# Mutational analysis of a nanobody designed against an ABM domain-containing protein

The target is an ABM domain-containing protein from Rhodobacterales: MSKHVAEIVTFKLADGVSPADFTALMQRTEGFVRAQDGFVTRQLSQSEDGSWTDYVVWKDMATAQKVAQEFMQQDFTPEVMAAIAPDSASMRHEEVLWQMAP

The starting nanobody, numbered sequentially rather than by an antibody scheme, is: QVQLVESGGGLVQAGGSLRLSCTASGYENDGYLGAWYRQAPGKERELVAAINGNGNTYYADSVKGRFTISRDNTKNTVSLQMDSLKPEDTAVYYCNAPPFDMPRGEFPNFWGQGTQVTVSS

In silico complex, binder last:
Amino acid sequence: MSKHVAEIVTFKLADGVSPADFTALMQRTEGFVRAQDGFVTRQLSQSEDGSWTDYVVWKDMATAQKVAQEFMQQDFTPEVMAAIAPDSASMRHEEVLWQMAP
Amino acid sequence: QVQLVESGGGLVQAGGSLRLSCTASGYENDGYLGAWYRQAPGKERELVAAINGNGNTYYADSVKGRFTISRDNTKNTVSLQMDSLKPEDTAVYYCNAPPFDMPRGEFPNFWGQGTQVTVSS
Repeated sequence: MSKHVAEIVTFKLADGVSPADFTALMQRTEGFVRAQDGFVTRQLSQSEDGSWTDYVVWKDMATAQKVAQEFMQQDFTPEVMAAIAPDSASMRHEEVLWQMAP
Repeated sequence: QVQLVESGGGLVQAGGSLRLSCTASGYENDGYLGAWYRQAPGKERELVAAINGNGNTYYADSVKGRFTISRDNTKNTVSLQMDSLKPEDTAVYYCNAPPFDMPRGEFPNFWGQGTQVTVSS
């Protein structure tokens, strides 16, 4: 029985937003995410074609949904959404069926 | 069904003011992020200002100190007060409101039809 849910957000940056500035901006969200009961892991990555992925694992779907709603109310949220190109973002949730760490 | 209705555009002389308004219907949640974008001919749509349900804001550098975004949660309305207008502010202004409760795994962006703002010198 799987319990963990991967939340996978893909997007492109708005014009004029550098990868370094965006990474620093997203690091401002760390305290909020770390404090969530049910947070498992997170990574932010960029592909060669300029697409970004914010990959978060939550303990269950209810946690993922609660955090998504609360994220929209944070002080950093308007700035985060402004850094993302309009109509470029998508989000999906997937059941984690297997996970391995060192 | 979500609908966004913009109003308040028009022609104004440089240094003047306009107030844009966007009313959202079909939302069942008053916590959405509201935003105003603009698009000048031949250019890409750019973010002007954004506000969330708790009143946190963002402004593009080009409009800071001149534009003020606000919301009225009782009327589900997001407004943009535009002061000290410049010819460079001439554009079609679009209201945008992504719903935040989308378990289908997408960010459907809802857009209004746009309202023209023209600033003459």

All structures and outcomes are computational predictions, with nothing measured in the laboratory.

1. The variant p.Asn56Glu/p.Gly105Leu/p.Glu106Lys is predicted to be strongly destabilizing for binding relative to the template, meaning the best design so far, here the starting nanobody. In CDR2, Asn56 rests against target Asp75 and Pro78, whereas glutamate loses the proline and brings a probably repulsive charge beside the aspartate. In CDR3, positions 105 and 106 give up their backbone hydrogen bonds with target Met91.

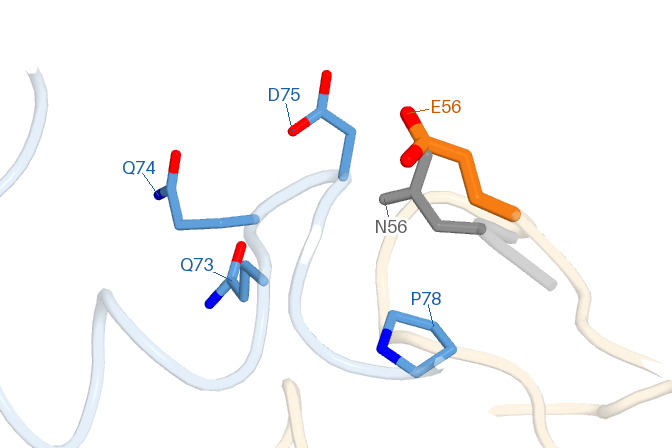
The mutation p.Asn56Glu near target Asp75 and Pro78, with the old side chain gray, the new one orange and target residues blue. In every panel, a dashed line is a polar contact in that particular model; some don't hold up in repeat predictions, and the text doesn't count them.

2. Applied to the template, p.Asn52His/p.Phe107Leu is expected to disfavor binding sharply. Binder Asn52 hydrogen-bonds to the target backbone at Met72 and Gln74, an arrangement the larger histidine apparently cannot reproduce. The nanobody repositions, and its residue 107 moves from target Ala89 and Met91 to Phe71, Met72 and Met81.

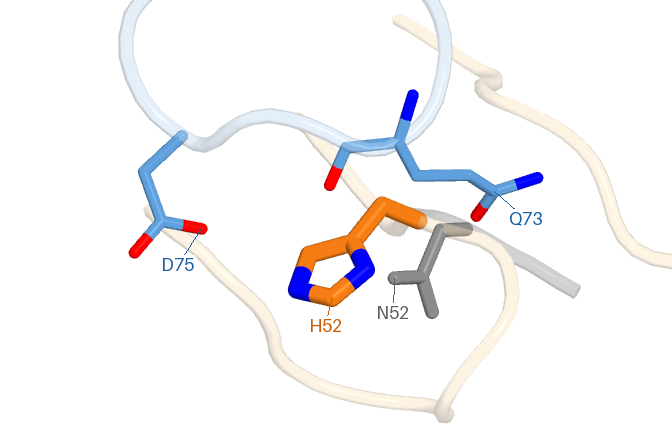
The mutation p.Asn52His beside target Gln73 and Asp75, with the old binder superposed on the new pose.

3. Modeling suggests that p.Asn52Arg/p.Tyr58Leu greatly loosens binding. The mutations remove the binder's hydrogen-bonding amide at 52 and the ring at 58 that covers target Pro78, Glu79 and Ala82. The variant cannot be placed reliably on the target, so its new contacts are unknown.

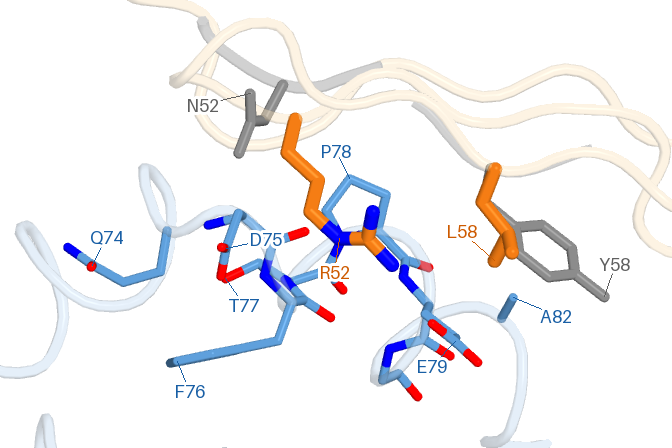
The variant p.Asn52Arg/p.Tyr58Leu superposed on the template's pose, near target Gln74, Pro78, Glu79 and Ala82.

4. If the binder undergoes p.Asn52Thr/p.Phe107Trp, its complex is predicted to form less readily. Binder Thr52 still touches target Gln73 and Pro78 but makes neither backbone hydrogen bond, perhaps because its hydroxyl has a shorter reach. In an altered pose, binder Trp107 meets target Met72, and binder Asn56 loses its packing.

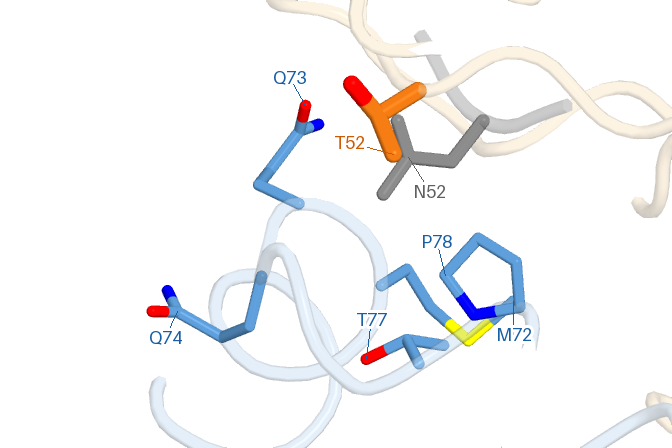
The mutation p.Asn52Thr among target Met72, Gln73, Gln74 and Pro78.

5. For p.Phe100Val/p.Gly105Asp/p.Phe107Leu, the computed verdict is a large destabilization of binding. The template's CDR3 reaches target Gln69 and Met72 through Phe100, and target Ala89 and Met91 through Phe107. Neither smaller replacement holds a contact, and the backbone bond from binder position 105 to target Met91 disappears. The loss cannot be assigned to one mutation.

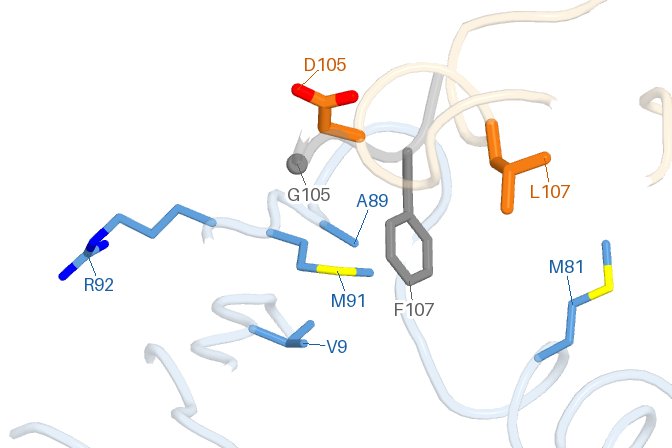
The mutations p.Gly105Asp/p.Phe107Leu near target Met81, Ala89 and Met91.

6. Introduced into the template, p.Asn56Glu/p.Pro103Thr strongly disfavors predicted binding. Binder Glu56 again sits against target Asp75 without reaching Pro78, consistent with an acid being ill suited here. Binder Pro103 only grazes target Gln65, so threonine removes little direct contact, though it might change the loop's shape.

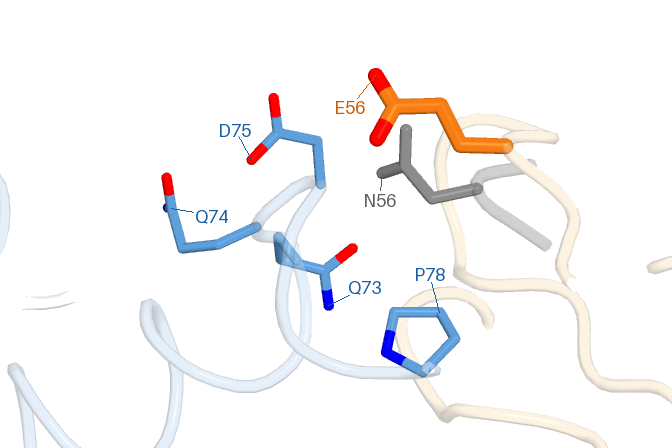
The mutation p.Asn56Glu with target Gln73, Gln74, Asp75 and Pro78.

7. The modeled complex indicates that p.Asn56Ile/p.Gly105Gln loosens binding considerably. Binder Ile56 keeps target Asp75 but loses Pro78, so an uncharged residue can forfeit that contact too. Binder Gln105 lacks the backbone bond to target Met91. The pose changes, and a new salt bridge from framework Arg45 to target Asp87 does not compensate.

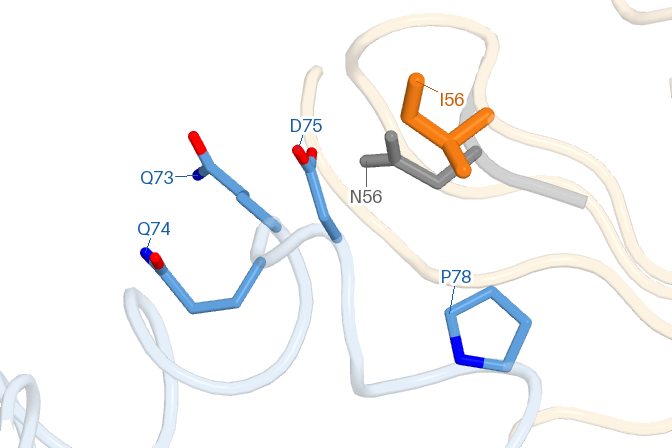
The mutation p.Asn56Ile beside target Asp75 and Pro78.

8. With p.Asn56His/p.Tyr58His, the complex is expected to form more readily. Binder His56 retains target Asp75 and Pro78 and adds Gln74, while binder His58 preserves the tyrosine's contacts with target Pro78, Glu79 and Ala82. Binder Ala50 now meets the proline as well. Compact, polar rings plausibly suit a proline flanked by acids, and both histidines enter the template.

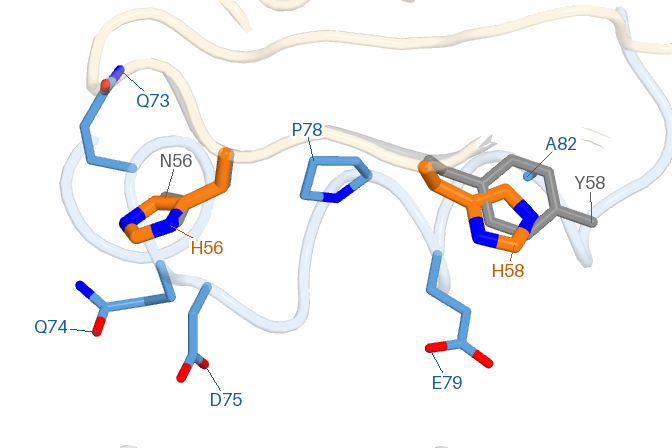
The mutations p.Asn56His/p.Tyr58His with target Gln74, Asp75, Pro78, Glu79 and Ala82.

9. The variant p.Asn52Ile/p.His56Tyr/p.Phe107Leu is computed to be highly destabilizing for binding. The side chain of binder Ile52 cannot hydrogen-bond to the target backbone, binder Tyr56 keeps only target Asp75, and binder Leu107 has no lasting partner. The nanobody settles differently, bringing its Tyr32 against target Gln69, Met72 and Gln73 without offsetting these losses.

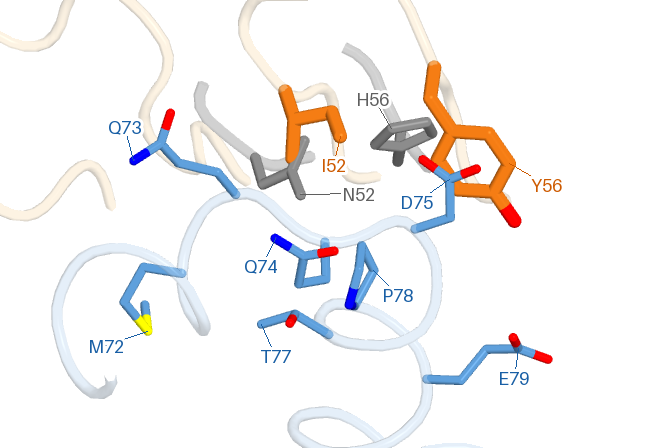
The mutations p.Asn52Ile/p.His56Tyr near target Met72, Gln73, Gln74, Asp75 and Pro78.

10. Applied to the template, p.Phe100Lys/p.Phe107Thr is binding-neutral in the prediction and is not retained. Binder position 100 loses target Met72, and position 107 trades packing on target Ala89, Ser90 and Met91 for a marginal touch of Ala89. Both phenylalanines therefore seem dispensable in this background, despite their contacts.

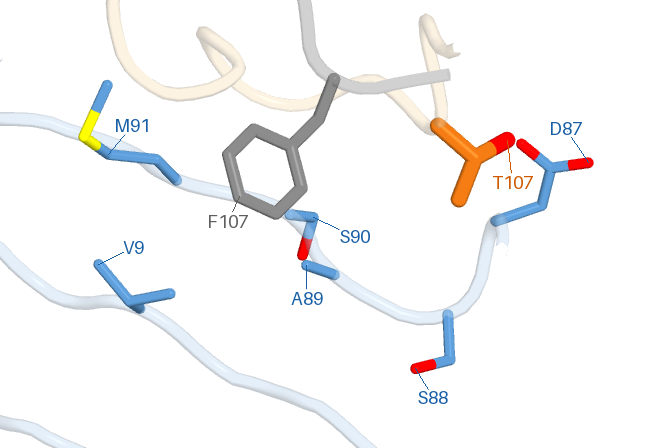
The mutation p.Phe107Thr beside target Ala89, Ser90 and Met91.

11. The model suggests that p.His56Ser/p.Phe107Leu makes binding much looser. Binder Ser56 hydrogen-bonds to target Asp75 but gives up the ring's packing across Gln74, Asp75 and Pro78, and binder Leu107 only brushes target Ala89. Since variant 10 tolerates losing Phe107, the serine is the likelier cause, although it is not tested alone.

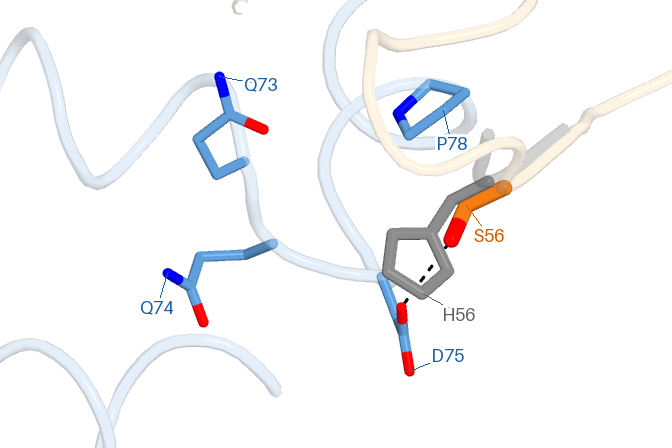
The mutation p.His56Ser with target Gln74, Asp75 and Pro78.

12. If the binder undergoes p.Ala50Pro/p.Pro103Leu, the complex is predicted to form far less readily. Binder position 50 still meets target Pro78, and position 103 still skims target Gln65, although binder Leu33 loses its contact with that target proline. These small changes do not explain so large an effect; adding or removing a proline may disturb the binder's backbone.

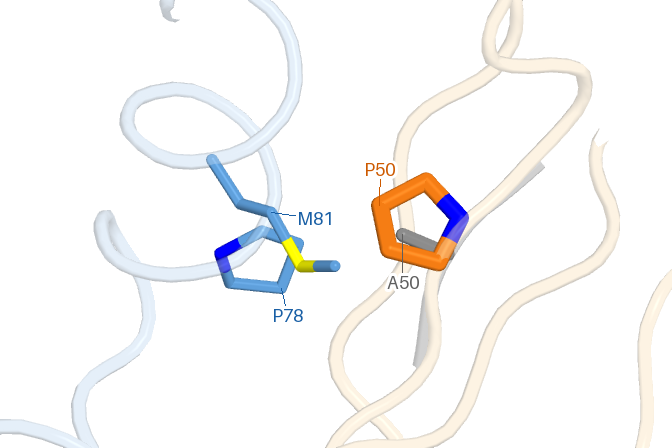
The mutation p.Ala50Pro near target Pro78 and Met81.

13. For p.Leu33Ala/p.Phe100Leu/p.Phe107Leu, the predicted verdict is severely destabilized binding. In CDR1, Leu33 spans a hydrophobic patch formed by target Met72, Pro78 and Met81, which alanine scarcely reaches. Binder Leu100 keeps target Met72, while binder Leu107 loses most of its predecessor's packing. Uncovering the patch is a plausible, though unisolated, explanation.

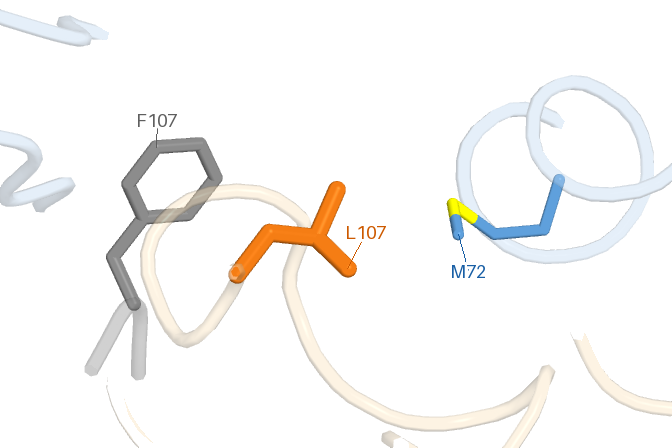
The mutation p.Phe107Leu with target Met72, the old binder being superposed on the new pose.

14. On the template, p.Phe100Val/p.Asn109Gln is expected to be binding-neutral. Binder Val100 falls short of target Met72. Binder Gln109 keeps its main-chain bond to target Asp87, while its side chain now bonds to that residue's backbone, an apparently comparable arrangement. Neither mutation is adopted from this variant.

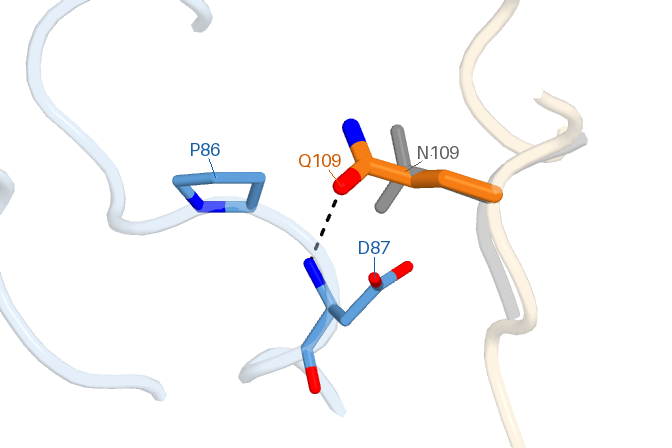
The mutation p.Asn109Gln beside target Pro86 and Asp87.

15. The modeled complex suggests that p.Asn54Arg/p.Phe100Val tightens binding. Binder Arg54 keeps the main-chain hydrogen bond to target Gln73 and lies against that residue in place of the asparagine's side-chain bond. Binder Val100 again makes no persistent contact. Its presence in the neutral variant 14 points toward the arginine without isolating it, and both mutations are carried forward.

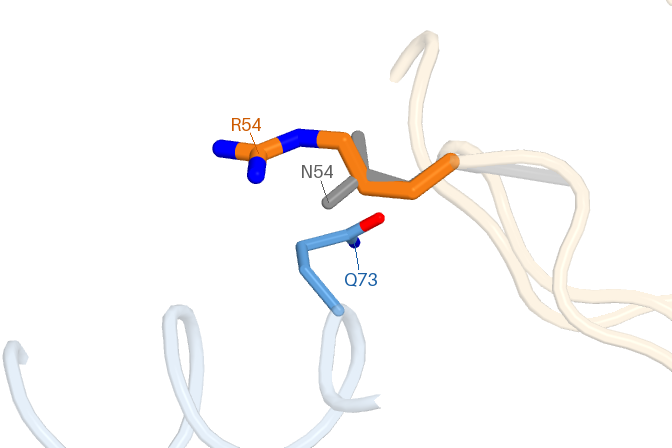
The mutation p.Asn54Arg next to target Gln73.

16. After p.Thr57Val/p.Phe107Thr, the complex is predicted to form about as readily, and the template stands. Binder position 57 remains at the fringe of target Pro78. Binder Thr107 loses the packing along target Ala89 to Met91, and backbone bonds from binder positions 105 and 107 also go, again suggesting that this stretch of the target is optional.

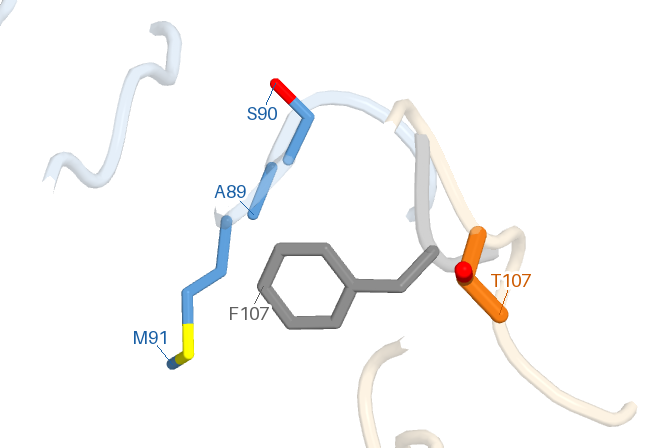
The mutation p.Phe107Thr with target Ala89, Ser90 and Met91.

17. The variant p.Gly31Asn/p.Gly105Asp/p.Phe107Leu is computed to be stabilizing for binding. Where binder Gly31 offers a backbone bond to target Gln73, asparagine bonds to both the backbone and side chain of target Gln69 and rests on Met72. The pose shifts: binder positions 105 and 107 release target Met91 and Ala89, while binder Val100 settles onto target Ala68, Gln69 and Met72. Closer engagement of this helix may explain the gain. All three mutations join the template, which now includes every mutation of the unfavorable variant 5, so their effect evidently depends on context.

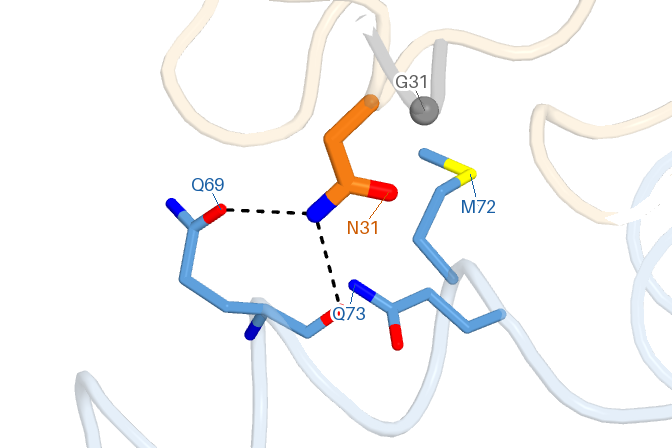
The mutation p.Gly31Asn among target Gln69, Met72 and Gln73.

18. Applied to the template, p.Pro99Ser/p.Met102Leu/p.Glu106Arg is modeled as binding-neutral and is not kept. Binder Leu102 gains packing on target Met61, Ala64, Gln65, Met91 and His93, while binder Ser99 and Arg106 stay peripheral. The gain may be canceled as binder His58 leaves target Ala82 and binder Val100 leaves target Ala68 and Gln69.

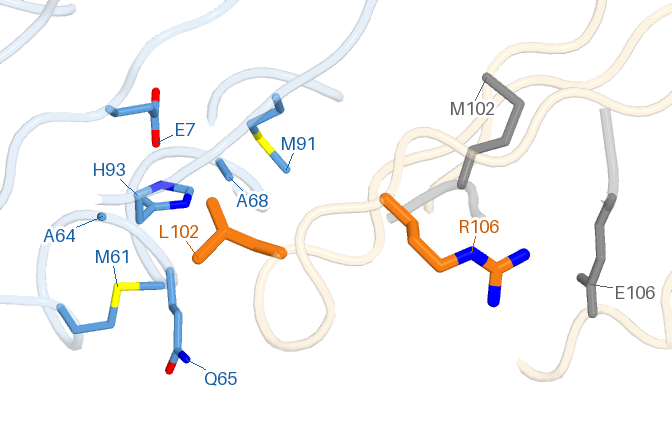
The mutations p.Met102Leu/p.Glu106Arg near target Met61, Gln65, Met91 and His93, with the old binder superposed on the new pose.

19. Modeling indicates that p.Tyr32Gly/p.Val100Thr loosens binding greatly. Threonine resembles valine in shape but is more polar, and binder position 100 loses its packing on target Ala68, Gln69 and Met72. Binder Tyr32 hardly contacts the target, but glycine could make CDR1 more flexible. Consistent with this, the pose moves and binder Asn31 loses its bonds to target Gln69.

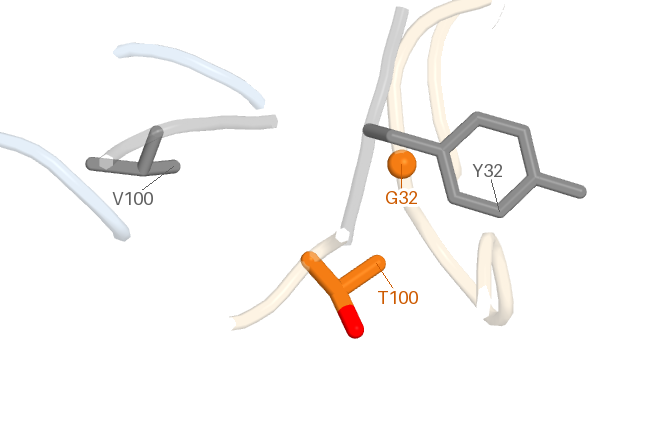
The mutations p.Tyr32Gly/p.Val100Thr, with the old binder superposed on the new pose and no target residue near enough to draw.

The best design is variant 17, which carries p.Gly31Asn/p.Asn54Arg/p.Asn56His/p.Tyr58His/p.Phe100Val/p.Gly105Asp/p.Phe107Leu relative to the start. Its interface is confidently modeled, and its predicted binding is far better than that of the starting nanobody.

Its sequence is: QVQLVESGGGLVQAGGSLRLSCTASGYENDNYLGAWYRQAPGKERELVAAINGRGHTHYADSVKGRFTISRDNTKNTVSLQMDSLKPEDTAVYYCNAPPVDMPRDELPNFWGQGTQVTVSS

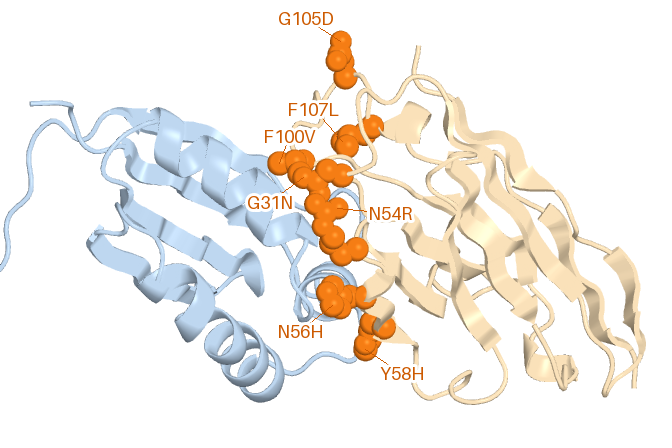
The final complex, with the target pale blue, the binder pale orange and side chains that differ from the start as orange spheres.

The predictions favor a binder centered on the target surface from Gln69 to Ala82. In CDR2 they favor asparagine at 52 to hydrogen-bond with the target backbone, histidines at 56 and 58 and a small alanine at 50 around target Pro78, and arginine at 54 against target Gln73. In CDR1 they favor an amide at 31 for target Gln69 and a hydrophobic leucine at 33 for target Pro78 and Met81. In the final pose, binder Val100 adds nonpolar packing near target Met72, while framework Leu47 covers target Ala82 and framework Tyr37 and Trp111 meet the target loop at Pro86 and Asp87. Contacts between CDR3 and target Ala89 or Met91 appear expendable once both histidines are present.

The predictions disfavor replacing binder Asn52, shortening Leu33, or giving position 56 a side chain that loses target Pro78, including an acid beside target Asp75. They also counsel caution with changes that may alter the binder's backbone, such as proline at 50, glycine at 32 or removal of Pro103. Because every variant combines mutations, each of these preferences remains an inference.